The target is the bacterial toxin Y4kP.

Target sequence: MKIIWAESARQDLRTIEAYILEGNPIAAYDTIINIINKVETLLSANPAIGRAGRVMGTRELVINRTPYIVLYGVSDNNINVLRVIHEARKWPDKL

Starting binder: MSDLKDVLKDILSILKKTFPELYKVLKDILDDDDPDIETRKKKWEKFIEENGANSEDSLELIYYDLITDLFKAMLKS

Computed backbone of the complex, before any changes:
């Protein structure tokens, strides 16, 4: 299955980067790279590894050692990464 | 990671396996004898302007943005 990062998820990564960069530039890039690596390795190995998502039809992958959760969907041919959300922030009502 | 140059080296290692042509572009920019970060950033941005807008790989687009932002951060640090 191919992993596709939606524009919304790519923008979420940039927002996270910008937020952390204000406090610690090295941590910002380490966090972004960790999220990317975990998504690419874990979801390619097992698309069902995340828990059932709070948004209907989605799954949630918790990124260890970060406060971030990846919201994704699985279709017949693709794994669609939809959002990257801080665990303490307001969850989207719909995709 | 101790500084932003180390982050770039980590990215190079990832790109070597995942996007080898992008790896070569970035490596060539970083291996240039001119240590001026602004010049390296301009070469990178010229490459992106000519090539990056047409990438169909969503992960490659993430790395384009990440590398661009790293150059910006290195100029400000």
């Amino acid at each position: 299955m191919k992993i596709i990062w939606a524009e919304s998820a790519r923008q979420d990564l940039r927002t996270i980067e910008a937020y952390i960069l204000e406090g610690n530039p090295i941590a910002a890039y380490d966090t972004i790279i960790n999220i990317i690596n975990k998504v690419e390795t874990l979801l390619s190995a097992n698309p069902a590894i995340g828990r059932a998502g709070r948004v209907m039809g989605t799954r949630e992958l918790v990124i260890n050692r970060t406060p971030y959760i990846v919201l994704y969907g699985v279709s017949d041919n693709n794994i669609n990464v939809l959002r990257v959300i801080h665990e303490a922030r307001k969850w989207p009502d719909k995709l | 990671m101790s500084d932003l140059k180390d982050v770039l080296k980590d990215i190079l290692s990832i790109l070597k396996k995942t996007f080898p042509e992008l790896y070569k572009v970035l490596k060539d920019i970083l291996d240039d004898d001119d240590p001026d970060i602004e010049t390296r950033k301009k070469k990178w941005e010229k490459f992106i302007e000519e090539n990056g807008a047409n990438s169909e790989d969503s992960l490659e687009l993430i790395y384009y943005d990440l590398i661009t932002d790293l150059f910006k951060a290195m100029l400000k640090s």

All structures and binding outcomes described here were predicted by computer, not measured.

With Met1Lys/Leu4Val, the binder was predicted to hold the target about as tightly as the starting design, which remained the template. Lys1 formed a salt bridge with the target's Asp30, which methionine had only grazed. In the binder's first helix, however, the shorter Val4 gave up most of leucine's packing against target residues Pro25, Ile26 and Tyr29. The two effects may have cancelled.

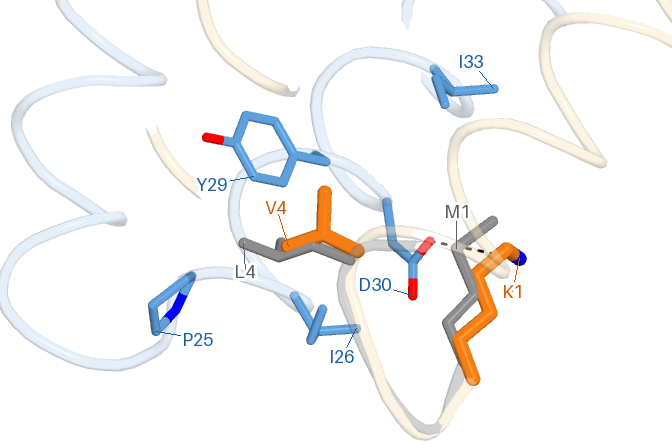
Met1Lys/Leu4Val near target Pro25, Ile26, Tyr29, Asp30 and Ile33, with old side chains in gray, new ones in orange and target residues in blue. Each close-up shows one of several predicted models, with close polar atoms joined by dashes; the description keeps to bonds found in a majority of the models.

Asp3Glu/Ala73Val made little difference to predicted complex formation, and the template stayed. The longer Glu3, in the binder's opening loop, settled against the target's Ile26. In the fourth helix, Val73 leaned on target Leu21 where alanine had met Tyr29, exchanging one partner for another.

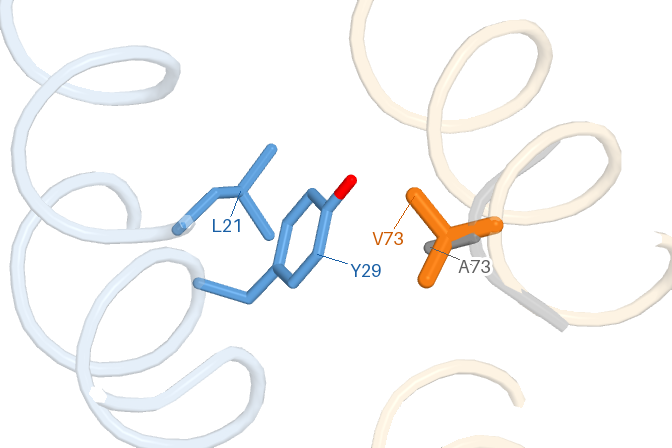
Ala73Val beside target Leu21 and Tyr29.

In a word, the prediction for Leu4Trp/Leu61Tyr was worse, and the pair was dropped. Trp4 covered the same target residues as leucine, while Tyr61, in the fourth helix, largely lost leucine's contact with target Arg10. The binder's Ala73 also came away from target Tyr29. The rigid rings may have fitted poorly, though neither was tried alone.

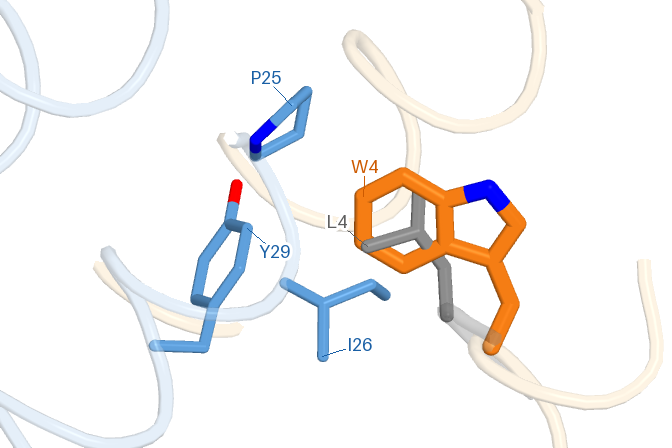
Leu4Trp against target Pro25, Ile26 and Tyr29.

Ala73Glu made the binder a better partner for the target in the prediction, and this variant became the template. Alanine had reached only the target's Tyr29, whereas glutamate lay against both Tyr29 and Leu21. No salt bridge appeared, so the benefit plausibly came from reach: glutamate's methylene groups can cover greasy surface while its charged tip stays in water. Valine had reached Leu21 only by giving up Tyr29.

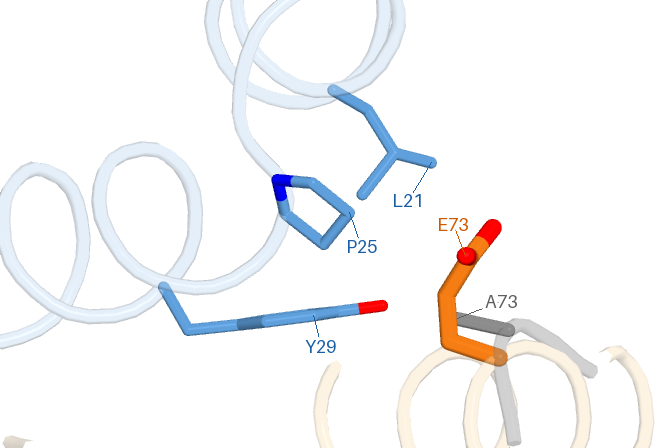
Ala73Glu with target Leu21, Pro25 and Tyr29.

Leu4Ile/Asp69Tyr appeared to impair modelled binding severely and was discarded. Asp69, in the fourth helix, had sat near the like-charged target Glu17, but it also packed there and made a backbone hydrogen bond with target Tyr29. Tyr69 lay against target Pro25, Ile26 and Tyr29 instead, a patch from which Ile4 had largely withdrawn. The whole binder shifted, and its Ser58 lost hold of target Trp5. The bulky ring may have forced that move, although Ile4 could share the blame.

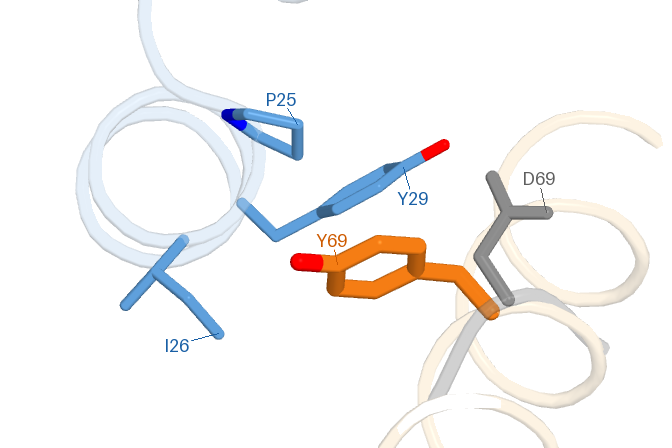
Asp69Tyr near target Pro25, Ile26 and Tyr29, with the old binder laid onto the new pose.

With Leu59Glu/Glu73Ala, the binder was expected to bind less tightly, so the template was unchanged. Leu59, early in the fourth helix, had rested on the target's Glu40. Glutamate added contact with target Ile36 but put a negative charge beside Glu40. Meanwhile, returning to Ala73 undid the earlier gain, leaving only a faint touch on target Tyr29. Either substitution could account for the loss.

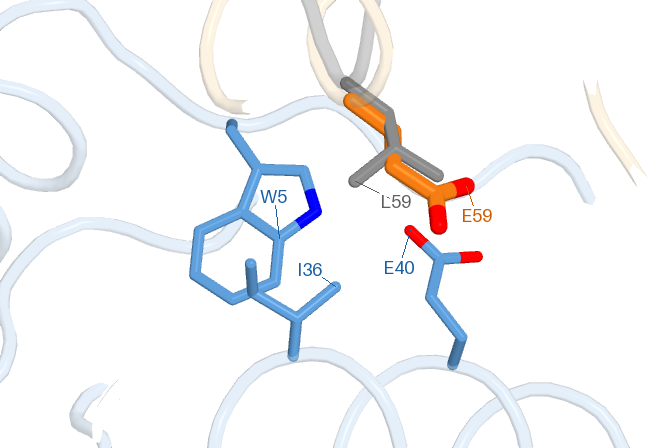
Leu59Glu among target Trp5, Ile36 and Glu40.

Met1Ser/Leu70Ile brought a gain in predicted complex formation and was carried forward as the template. Ser1 made no lasting contact, where methionine had brushed the target's Ile26, and Ile70 in the fourth helix sat on target Tyr29 as leucine had. Nearby, the binder's Glu73 moved from target Leu21 to Pro25. These contacts do not readily explain the improvement.

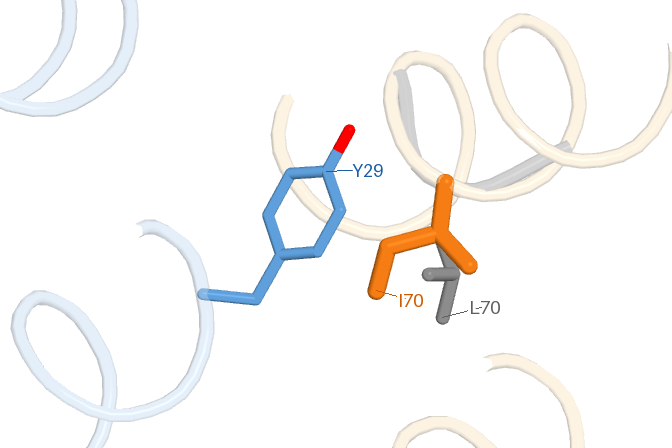
Leu70Ile against target Tyr29.

The computed verdict on Phe47Trp/Leu59Met was worse, and neither substitution was kept. Position 47, in the binder's third helix, had no sustained contact with the target with either ring. Met59 retained target Glu40 and extended to Ile36, so more contact did not mean a better result. Methionine's flexibility may have been a cost, since a floppy side chain loses more freedom when it packs.

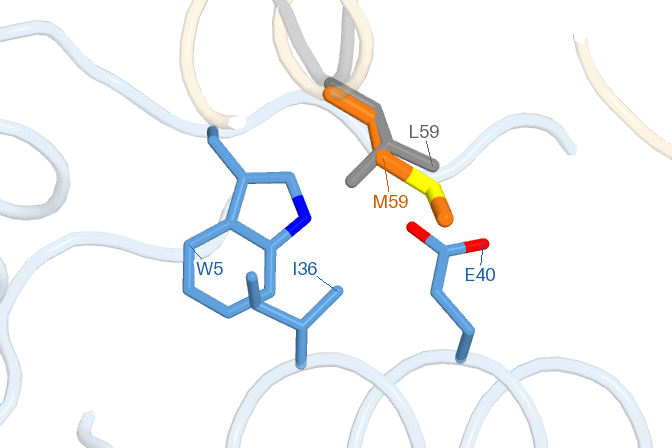
Leu59Met near target Trp5, Ile36 and Glu40.

Leu59Met/Leu61Lys made the binder bind worse in the model, leaving the template in place. This time Met59 met only the target's Glu40, just as leucine had. Lys61 replaced a slight touch on target Arg10 with a positive charge close to that arginine. Repulsion was a likely contributor, though Met59 was common to this loss and the previous one.

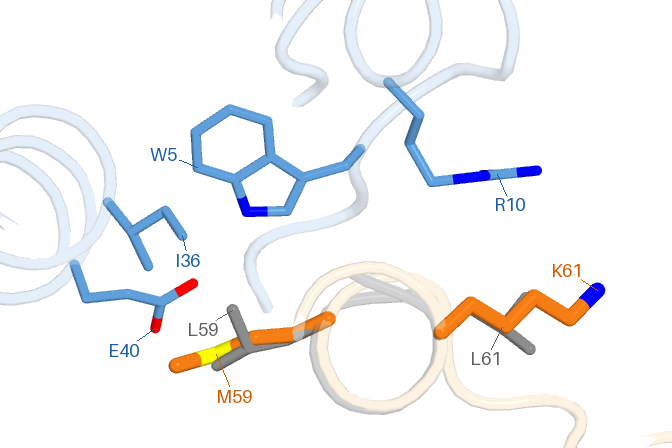
Leu59Met/Leu61Lys with target Trp5, Arg10, Ile36 and Glu40.

Val7Ile/Leu59Arg appeared to weaken predicted binding and was set aside. In the first helix, Ile7 kept valine's contact with the target's Ile26 and added Tyr29. Arg59 lay against target Glu40 but formed no salt bridge, despite the opposite charges. It may have brought the costs of a long, charged side chain without the reward.

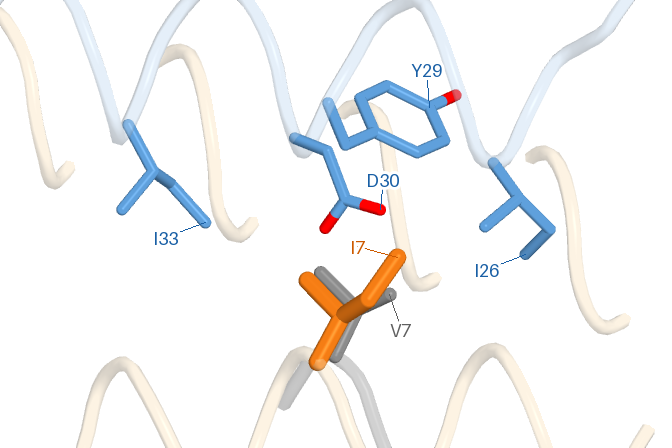
Val7Ile facing target Ile26, Tyr29, Asp30 and Ile33.

With Val7Ile/Ile14Lys, the binder was predicted to bind about as tightly as the template, which was retained. Ile7 again reached the target's Tyr29. Further along the first helix, Lys14 lay across target Ile33 and Asn37, which isoleucine had only skimmed. The binder's Asp10 also no longer sat close to the like-charged target Asp30, yet these changes brought no clear benefit.

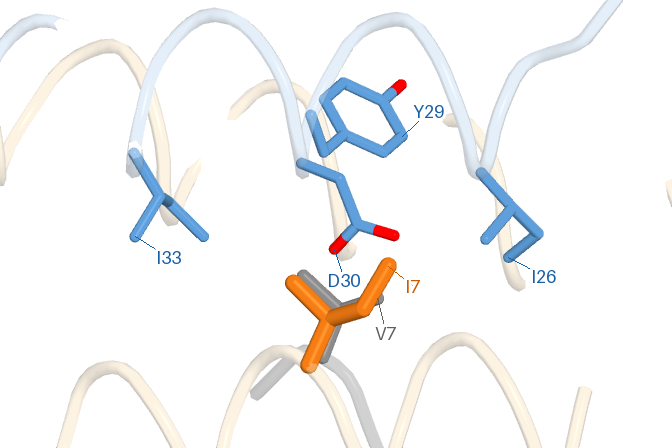
Val7Ile near target Ile26, Tyr29, Asp30 and Ile33.

Ile14Lys alone made no real difference to the computed complex's strength and was not adopted. The lysine again made fuller contact with the target's Ile33 and Asn37 but found no charged partner. Position 14 seemed to be a tolerant spot at the rim of the interface.

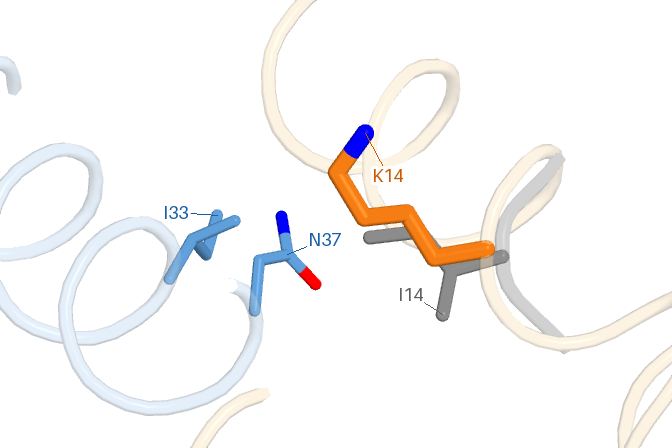
Ile14Lys beside target Ile33 and Asn37.

Summed up briefly, the prediction for Ser58Asp/Ile70Leu was much worse, and the template stood. At the start of the fourth helix, Asp58 preserved serine's hydrogen bond to the backbone of target Trp5 and added a salt bridge with target Arg10. Leu70 still met target Tyr29, but the binder's Leu66 lost target Ile33. The contacts hardly explain so large a drop. Shielding a charge from water next to the target's strand may have been costly, and the return to Leu70 may also have mattered.

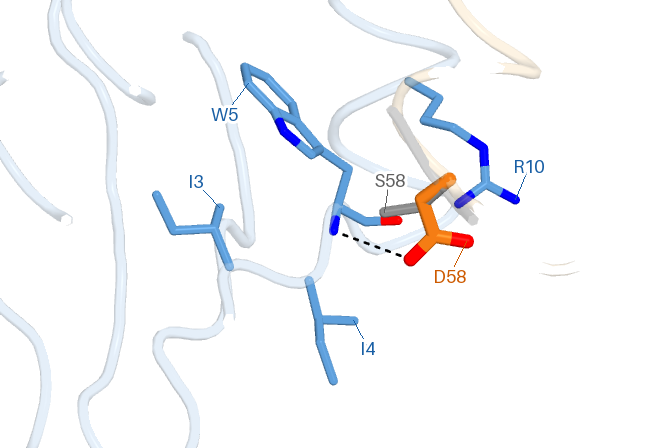
Ser58Asp with target Ile3, Ile4, Trp5 and Arg10.

Val7Ile/Phe47Trp left the binder binding much as before in the model, so it was not taken up. Ile7 once more added the target's Tyr29 to its contact with Ile26, and Trp47 stayed clear of the target. Since both seemed harmless here, the earlier losses that included them pointed toward position 59.

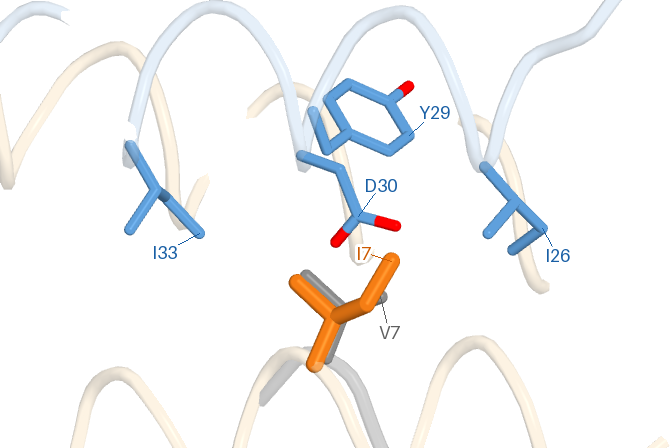
Val7Ile alongside target Ile26, Tyr29, Asp30 and Ile33.

Ser2Arg/Asp3Glu appeared to enhance modelled binding and became the template. Ser2, in the opening loop, had made no stable contact. Arginine laid its long stem on the target's Ile26 and formed a salt bridge with Asp30, suiting a surface where a greasy residue neighbors an acid. Glu3 largely released Ile26, which aspartate had packed against. The contacts suggest Arg2 was the main contributor, but it was not tested alone.

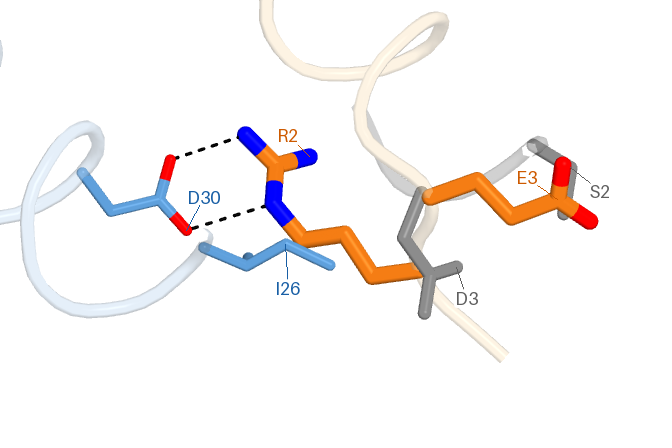
Ser2Arg/Asp3Glu near target Ile26 and Asp30, with the old binder laid onto the new pose.

With Ser58Met/Leu59Trp, the binder was expected to bind far less tightly, and the pair was rejected. Met58 touched the target's Trp5 and Arg10 but, lacking a hydroxyl, lost serine's hydrogen bond to the Trp5 backbone. Trp59 spread over target Trp5, Ile36 and Glu40, while the binder's Asp57 lost its salt bridge with target Lys2. Extra bulk apparently could not replace these polar links to the target's strand.

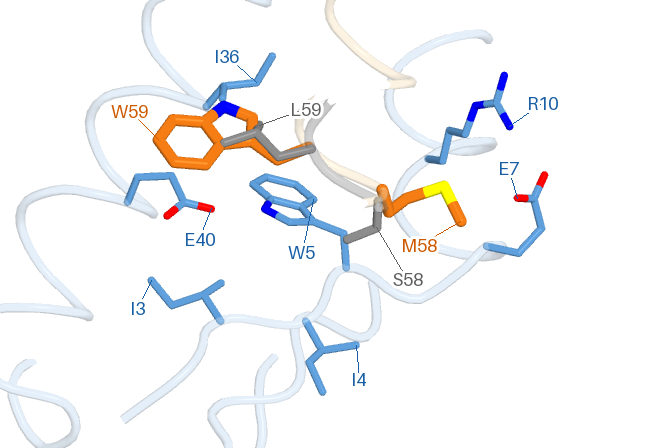
Ser58Met/Leu59Trp among target Ile3, Ile4, Trp5, Glu7, Arg10, Ile36 and Glu40.

Leu59Val had little consequence for predicted complex formation, and the template kept its leucine. The smaller valine made only glancing contact with the target's Trp5, Ile36 and Glu40. Leucine's packing on Glu40 therefore seemed dispensable, and the trouble with other replacements may have been their length, bulk or charge.

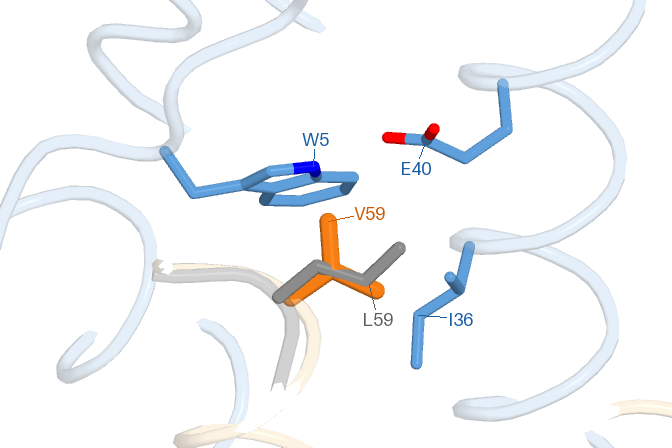
Leu59Val near target Trp5, Ile36 and Glu40.

The best design overall carried Met1Ser/Ser2Arg/Asp3Glu/Leu70Ile/Ala73Glu. It was predicted to bind far better than the starting binder, with a confidently modelled interface.

Final binder: SRELKDVLKDILSILKKTFPELYKVLKDILDDDDPDIETRKKKWEKFIEENGANSEDSLELIYYDLITDIFKEMLKS

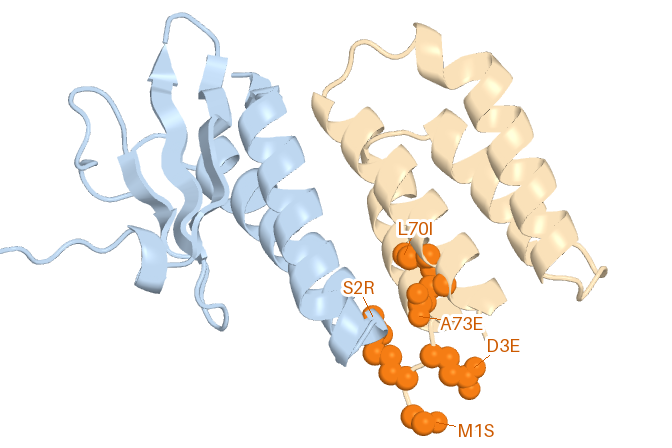
The whole final complex, with the target in pale blue, the binder in pale orange and side chains that differ from the start as orange spheres.

For this target, the predictions favor a binder whose fourth helix lays aliphatic side chains along the target's helical face. Binder Ile62 covered target Trp5, Arg10, Leu13 and Ile36, and Leu66 covered Tyr29, Ile32 and Ile33, though neither binder position was varied. Binder Leu4, Ile70 and the far-reaching Glu73 gathered around target Tyr29, while Ile11 met target Ile33.

Around that core, the predictions favor well-placed polar groups: a small hydrogen-bonding serine at binder position 58 for the target's Trp5 backbone, Asp57 and Asp65 opposite target Lys2 and Arg14, Asp69 beside target Glu17 and Tyr29, and a long, positive residue at position 2 for target Ile26 and Asp30. Position 59 seemed best left compact and nonpolar, as leucine or valine, while positions 7, 14 and 47 tolerated the substitutions tried.

The predictions argue against larger or charged residues at 58 and 59, aromatic rings at 4, 61 and 69, and a positive charge beside target Arg10, although all of these came from paired substitutions. Added contact alone was a poor guide to better predicted binding.